Client: How does a small binder cover exposed hydrophobic side chains while also satisfying the charged groups around them? That is the problem at this site on a PPC domain-containing protein from Desulfobacterales.

The target is: MNQMRTQALASKSGRKIIGRILPGTDLIGGIEKICQDNHLVYGTIVAAIGSLSKGEFVYALPDKSAKMGVKYSDPTTVEGPLELLACQGTIGLSVEGDLSIHLHGLMSGPDMKVYGCHFLENANPVLITVEILIHEHEGVSMVREQDIETGFPLFKFYEALK

My starting 65-residue minibinder is: SEEEEELESELSYAKFVLIVAIEFFAQLVERGGSPEQVLAALESVKRSIDKLGEARDELEEFRRR

Co-folded model of the target and the binder:
């Protein structure tokens, strides 16, 4: 018998951060800089739109030997110019005490092909601009932990005290 | 200078992140987190302290130049 299984919390709305990541700055590195400058640790990247000079990412592949039947691909590199059409993610802490960003998106190239992906760090420099909206969460902690059931590092959500 | 201002910003953020890590640790203790969860949160606090030290050392090294 299958049961529906979810884990969710209501957070309080914090700030809405709008910004730009400038030419040559890495996509994830730029988000980290915005977080640093605004003292933001827990948030959702609601949208990002712009262009990249290069895209480098992974995606899920079938893998019958893996616990969940999938593994990440080797990195895939696509040369720009690329339109960043959709981009969203989660911002929180790792168990290592670092800011951790889980970022997915869709890009298109001059060939009109669409590339969809789990973005890698230090690998996706902005070409012209990336305009971004981040929503801050209050009243919760968001921590990326190794998940025993799946074998992947996943975010867990905790209520803040009082 | 721009470099010094960035190093000062990094130090300020390292302090902020440490405070957040301490708050999370306190949450787990208060809500009865498992010994494994509590210990993991304590390790995160320790690593945040190390990163604070690194940021401070980096700023001090720059200022000695």
């Amino acid at each position: 018998m299958n049961q529906m299984r979810t884990q969710a919390l209501a957070s309080k709305s914090g700030r809405k951060i709008i910004g730009r990541i400038l030419p040559g700055t890495d996509l994830i590195g730029g988000i980290e800089k915005i977080c640093q400058d605004n003292h933001l640790v827990y948030g959702t990247i609601v949208a990002a739109i712009g262009s990249l000079s290069k895209g480098e990412f992974v995606y899920a592949l079938p893998d019958k030997s893996a616990k969940m039947g999938v593994k990440y691909s080797d990195p895939t590199t696509v040369e720009g110019p690329l339109e960043l059409l959709a981009c969203q993610g989660t911002i929180g802490l790792s168990v290592e005490g670092d800011l951790s960003i889980h970022l997915h998106g869709l890009m298109s190239g001059p060939d009109m092909k669409v590339y969809g992906c789990h973005f890698l760090e230090n690998a996706n420099p902005v070409l012209i601009t990336v305009e971004i909206l981040i929503h801050e969460h209050e009243g919760v902690s968001m921590v990326r932990e190794q998940d025993i059931e799946t074998g992947f590092p996943l975010f867990k959500f905790y209520e803040a005290l009082k | 200078s721009e470099e010094e201002e960035e190093l000062e910003s990094e130090l300020s953020y390292a302090k902020f992140v440490l405070i957040v890590a301490i708050e999370f640790f306190a949450q787990l203790v208060e809500r009865g987190g498992s010994p494994e969860q509590v210990l993991a949160a304590l390790e995160s606090v320790k690593r945040s302290i190390d990163k604070l030290g690194e940021a401070r050392d980096e700023l001090e090294e720059f200022r000695r130049r």

Consultant: All structures and binding outcomes here are computed, not measured. The binder's first helix lays Tyr13, Phe16 and Val20 around target Val41, and Phe24 and Leu28 against target Tyr158. Its second helix offers Arg47 and Lys51 to an acidic target loop. Each round edits the reference, meaning the best binder so far.

Client: Assuming the F16I, F24Y, A26G, R31H variant were built, would it beat the starting design?

Consultant: Probably not; it is predicted to fall short. In the reference, binder Phe16 and Phe24 supply packing, Ala26 grazes target Leu161, and binder Arg31 forms a salt bridge with target Glu159. Histidine would likely lose that bridge, but the variant has no reliable placement, so the cause stays open.

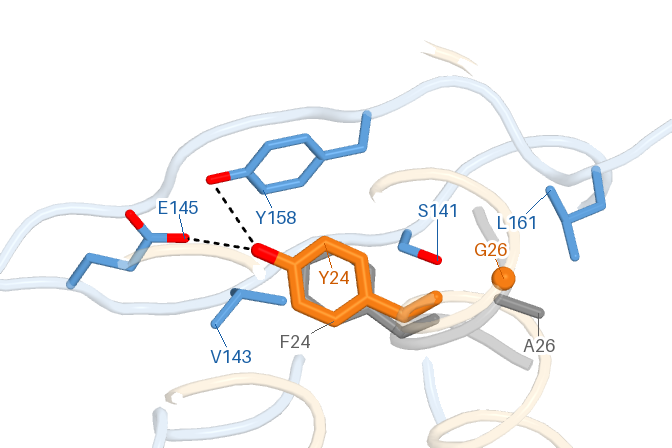
F24Y and A26G near target Ser141, Val143, Tyr158 and Leu161, with old side chains gray, new ones orange and target residues blue. Dashes in these pictures mark polar contacts in a single prediction; only those that persist from model to model count as bonds in the text.

Client: After E6P, L28A, E30Y and Q37G, does binding go down?

Consultant: Yes, predicted binding drops. Binder Glu6 normally pairs with target Lys33, while binder Leu28 and Glu30 rest on target Tyr158 and Leu161. Proline may disturb the helix and alanine may leave a gap, though the new contacts are too uncertain to tell.

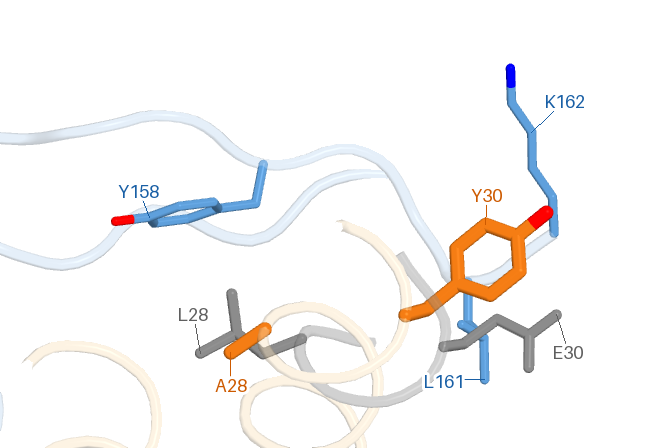
E30Y and L28A beside target Tyr158, Leu161 and Lys162.

Client: Does A26Q weaken or strengthen the association?

Consultant: Neither, by the prediction, so the reference stays. Glutamine lies against target Leu161, which alanine only brushes, but that extra contact brings no evident benefit.

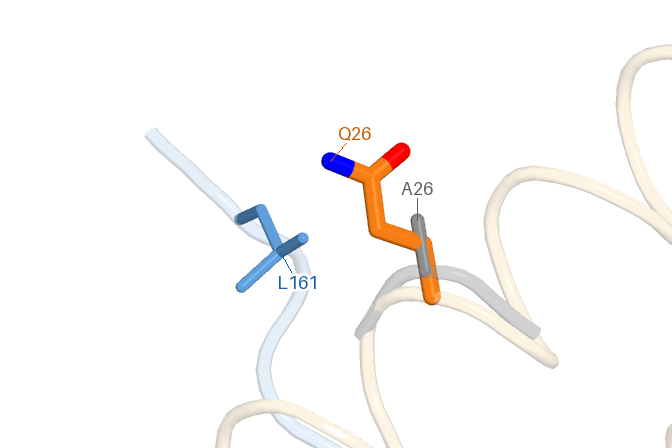
A26Q beside target Leu161.

Client: What's the verdict on Y13V, V20G, L28S and R47K?

Consultant: Unfavourable, with weaker predicted binding. Three edits shrink side chains that cover target Val41 or Tyr158, and the fourth alters the salt-bridge partner of target Glu96. Lost packing is plausible, but no dependable complex emerges to confirm it.

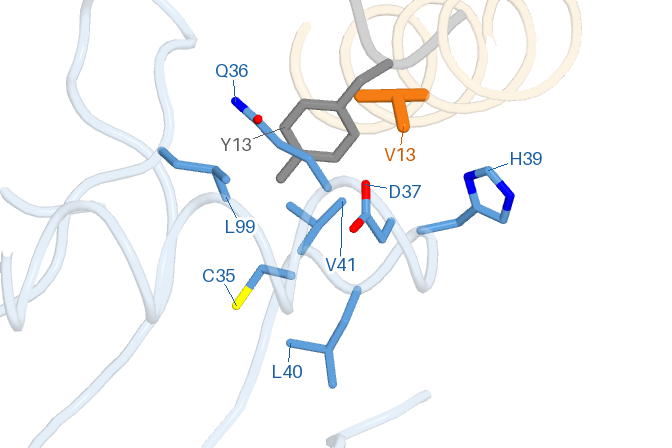
Y13V among target Cys35, Gln36, His39 and Val41.

Client: Is Q37K expected to increase affinity?

Consultant: Yes, a large increase is expected, and this becomes the reference. On the binder's second helix, Gln37 hardly reaches target Tyr158, whereas lysine hydrogen-bonds to it, despite the like charge of target Lys156 nearby. Binder Ser44 and Ser48 also gain hydrogen bonds to the target backbone at Ser94 and Gly97, suggesting that the whole helix sits better.

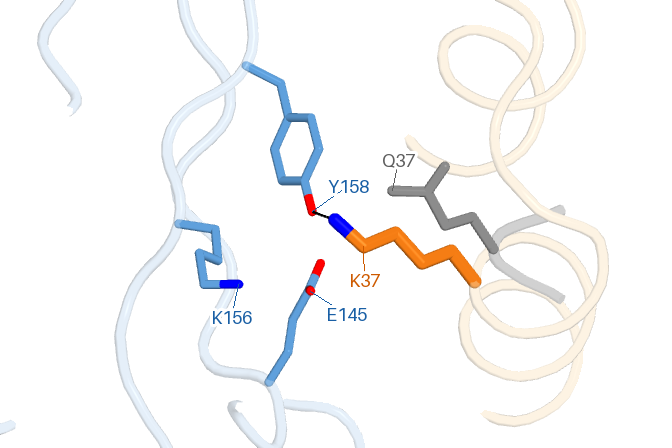
Q37K with target Glu145, Lys156 and Tyr158.

Client: Would a variant with Y13W, F16Q, E23Y and K37Q beat the new reference?

Consultant: Probably not; it is predicted to fall far short. It undoes the lysine, removes binder Glu23's salt bridge to target Lys162, and changes both rings lying on target His39 and Val41. With no credible bound arrangement, I can't divide the blame.

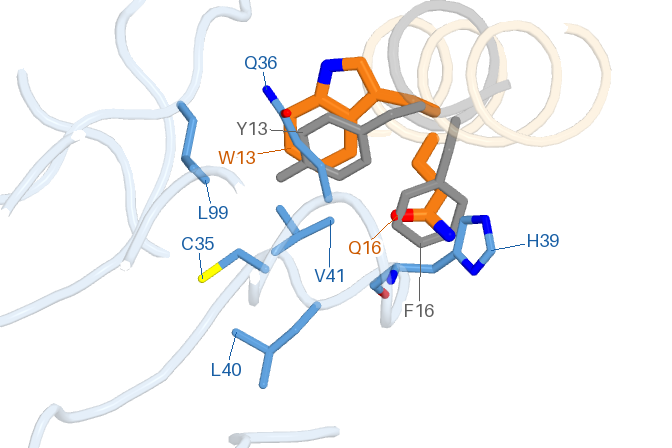
Y13W and F16Q near target Cys35, Gln36, His39 and Val41.

Client: Does binding go down after E6D alone?

Consultant: Yes, steeply, in the prediction. Glutamate makes a salt bridge with target Lys33 and a hydrogen bond with target Gln36; here aspartate scarcely meets either. Binder Arg31 and Ser48 also lose contacts. Being one carbon shorter may make these interactions harder to satisfy together.

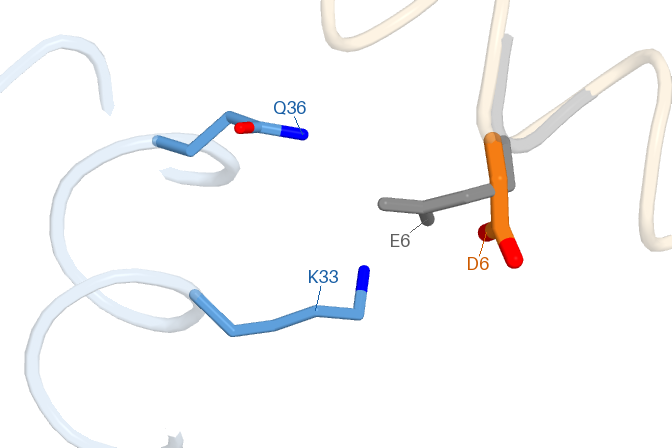
E6D beside target Lys33 and Gln36.

Client: Does F16L weaken or strengthen the association?

Consultant: It greatly weakens the modelled association. Binder Phe16 lies against target His39 and Val41, and the leucine variant finds no convincing position. Hydrophobicity alone seems insufficient; this surface may need a broad, flat ring.

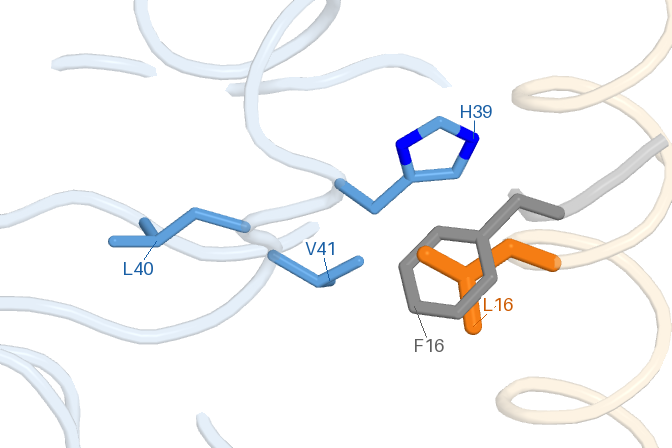
F16L with target His39, Leu40 and Val41.

Client: What's the verdict on V17T?

Consultant: Unfavourable, with much weaker binding expected. Valine lightly touches target Val41, Leu93, Gly97 and Asp98, while threonine holds no consistent contact. The binder's second helix gains hydrogen bonds, but its Glu6 and Tyr13 lose theirs to target Gln36 and Leu40. A hydroxyl in place of a methyl perhaps shifts how the first helix sits.

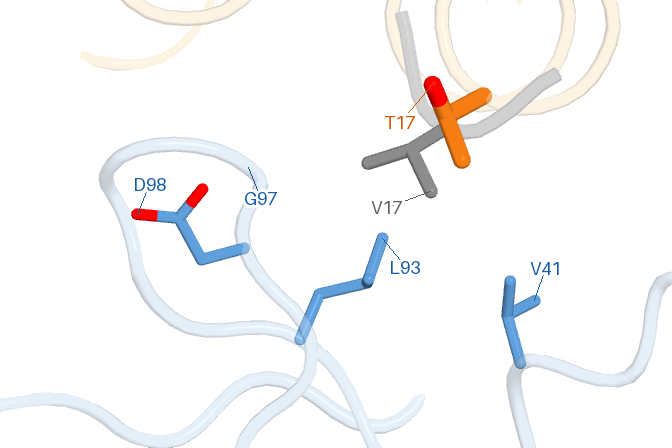
V17T near target Val41, Leu93, Gly97 and Asp98.

Client: Are F16Y and Q27A together expected to increase affinity?

Consultant: Yes, an increase is expected, and both enter the reference. Binder Tyr16 keeps the ring on target His39 and Val41. Binder Ala27 still touches target Leu161 but gives up glutamine's hydrogen bonds to target Ser141 and Glu159. These contacts don't explain the gain, and neither edit can be credited alone.

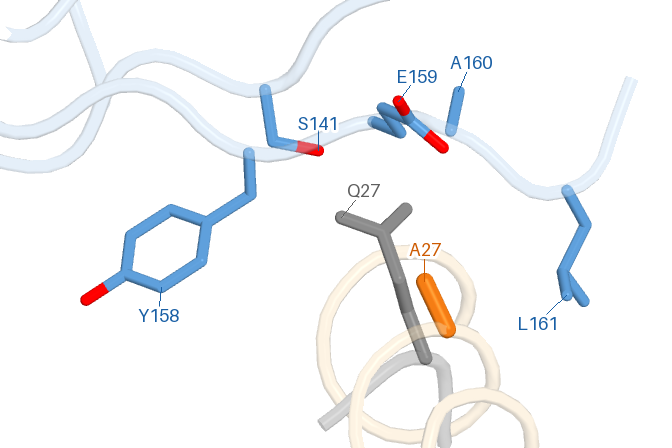
Q27A near target Ser141, Glu159, Ala160 and Leu161.

Client: If E6K, E10M, F24L and A27L were built in, would that beat the reference?

Consultant: Probably not; predicted binding is far weaker. E6K puts a positive charge where glutamate pairs with target Lys33, and F24L removes the ring covering target Ser141, Val143 and Tyr158. Either could hurt, but the variant's contacts are unresolved.

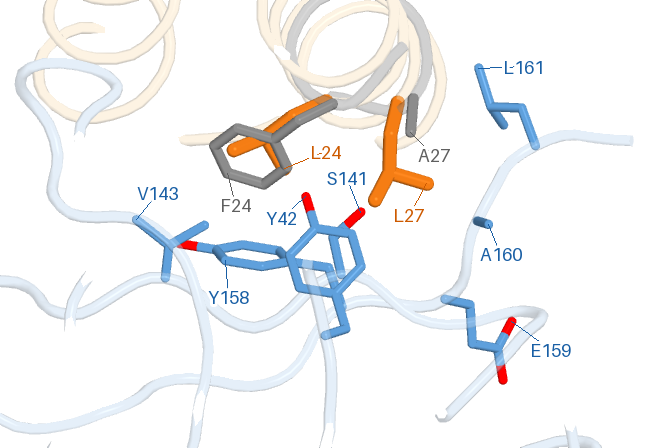
F24L and A27L with target Ser141, Val143, Tyr158 and Leu161.

Client: After E10K, V17P, L28A and R31L, does binding drop?

Consultant: Yes, computed binding drops sharply, with no trustworthy complex. Proline probably distorts the middle of the binder's first helix, while replacing its Leu28 and Arg31 would forfeit packing on target Tyr158 and the salt bridge to target Glu159.

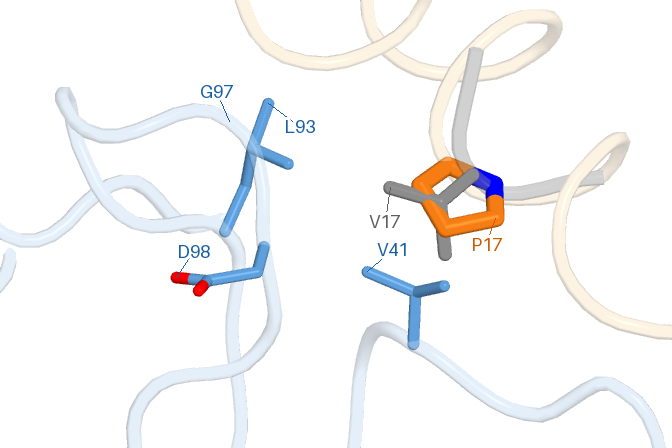
V17P, overlaid on the reference's pose, near target Val41, Leu93, Gly97 and Asp98.

Client: Do E10K, Y13F, A21N and S44A weaken or strengthen the association?

Consultant: They are predicted to strengthen it, and all four join the reference. Binder Lys10 now rests on target Gln36. Binder Phe13 loses tyrosine's hydrogen bond to the target's Leu40 backbone but adds target Leu99 to its nonpolar neighbours. Binder Asn21 hydrogen-bonds to the backbone of target Gly97, where alanine offers nothing, while binder Ala44 loosens contact with target Val95. This round doesn't isolate which edit pays.

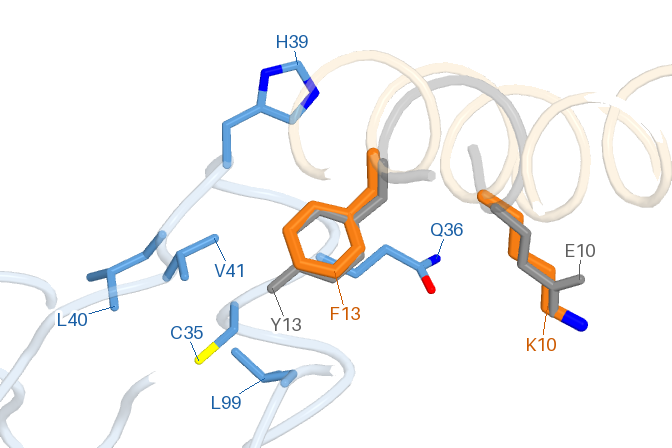
Y13F and E10K among target Cys35, Gln36, His39, Val41 and Leu99.

Client: Would F13H, Y16H, L28Y and K37Q together beat that design?

Consultant: Probably not; the prediction falls far short and gives no settled geometry. Histidines put smaller, more polar rings over target Val41. K37Q also removes the lysine that hydrogen-bonds to target Tyr158 and, in this reference, pairs with target Glu145. Both regions may suffer.

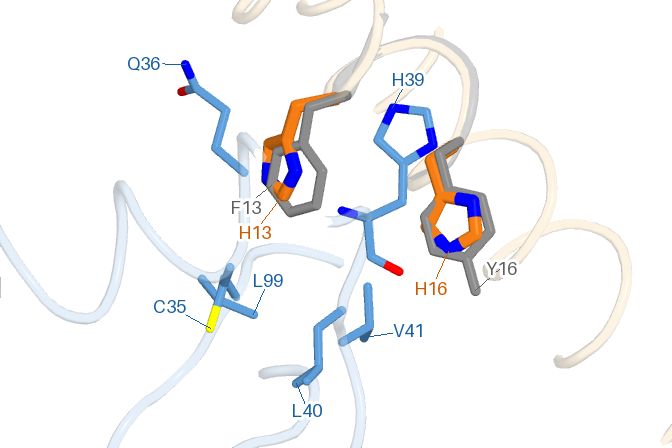
F13H and Y16H, overlaid on the reference's pose, near target His39, Val41 and Leu99.

Client: Are A26Q and L52V expected to increase affinity?

Consultant: No; essentially no change is expected, and neither is kept. This time glutamine touches target Leu161 less than alanine does, and binder position 52 has no lasting target contact either way. Both positions look peripheral.

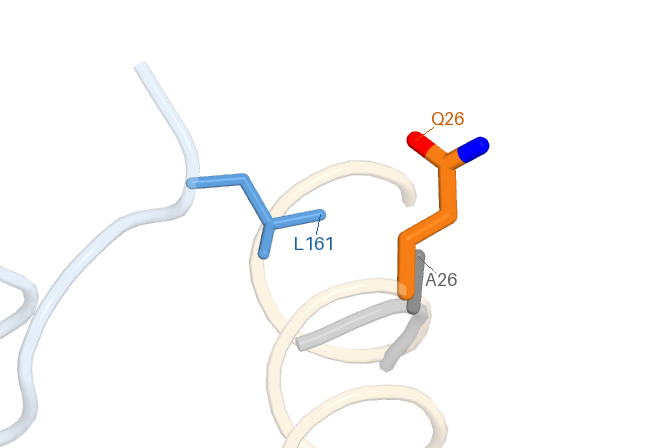
A26Q next to target Leu161.

Client: Assuming the F13D, E23W variant were built, would it bind better?

Consultant: Probably not; far weaker binding is predicted. Binder Glu23 only skims target Leu161, but binder Phe13 nestles among target Cys35, Val41 and Leu99. Burying a carboxylate there is likely costly, although without a clear bound structure I can't exonerate the tryptophan.

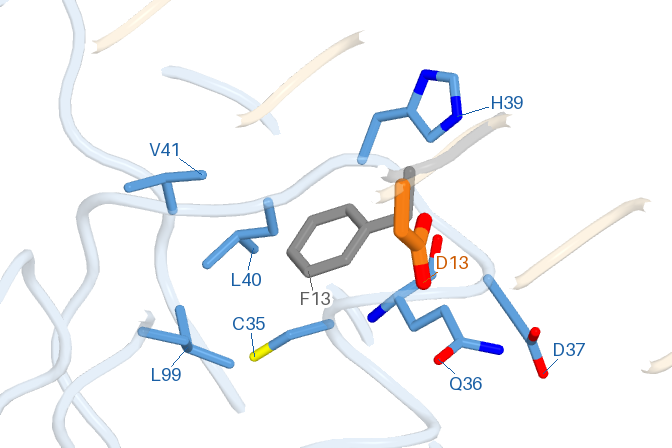
F13D among target Cys35, His39, Val41 and Leu99.

Client: After E6D, I19A, N21A and L39Q, does binding go down?

Consultant: Yes, predicted binding falls. Binder Ala21 loses asparagine's hold on target Gly97, and binder Phe13 and Ala26 lose packing on target Cys35 and Leu161. Binder Asp6 keeps its bonds to target Lys33 and Gln36 here, so short reach isn't the whole story for E6D. Binder positions 19 and 39 make no regular target contact, though they could affect the fold.

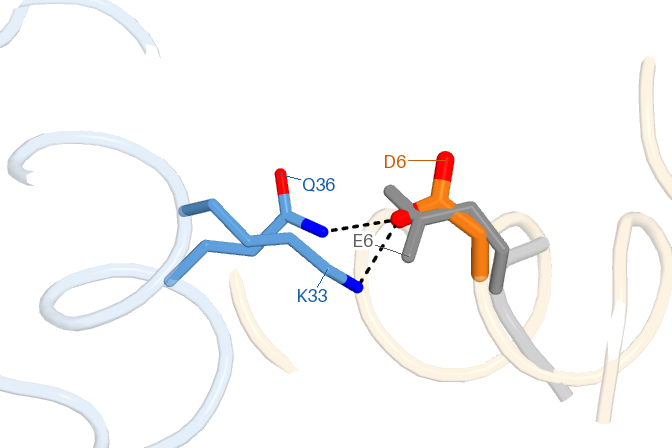
E6D with target Lys33 and Gln36.

Client: Which design comes out best overall?

Consultant: The one carrying E10K, Y13F, F16Y, A21N, Q27A, Q37K and S44A. It is predicted to bind far better than the start, with a confidently modelled interface.

Its sequence is: SEEEEELESKLSFAKYVLIVNIEFFAALVERGGSPEKVLAALEAVKRSIDKLGEARDELEEFRRR

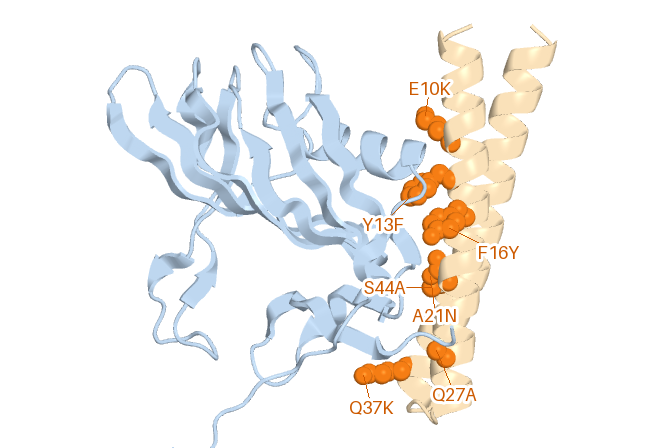
The final complex, with the target pale blue, the binder pale orange and side chains that differ from the start as orange spheres.

Client: What does this target want from a binder?

Consultant: The predictions favor a hydrophobic stripe along the binder's first helix: phenylalanine or tyrosine at 13 and 16 over target His39 and Val41, valines at binder 17 and 20, and binder Phe24 and Leu28 against target Tyr158. Single edits support positions 16 and 17; the rest depends on contacts and grouped edits.

Around that stripe, they favor polar partners, most clearly binder Lys37 for target Tyr158 and Glu145. Binder Glu6 meets target Lys33 and Gln36, binder Arg31 meets target Glu159, and binder Asn21, Arg47 and Lys51 engage the target's Glu96 to Asp98 loop.

They argue against shrinking the aromatic side chains, putting charge or strongly polar replacements in the stripe, placing proline in the first helix, or shortening binder Glu6. Extra contact at the edge, as at binder position 26, brings no predicted gain.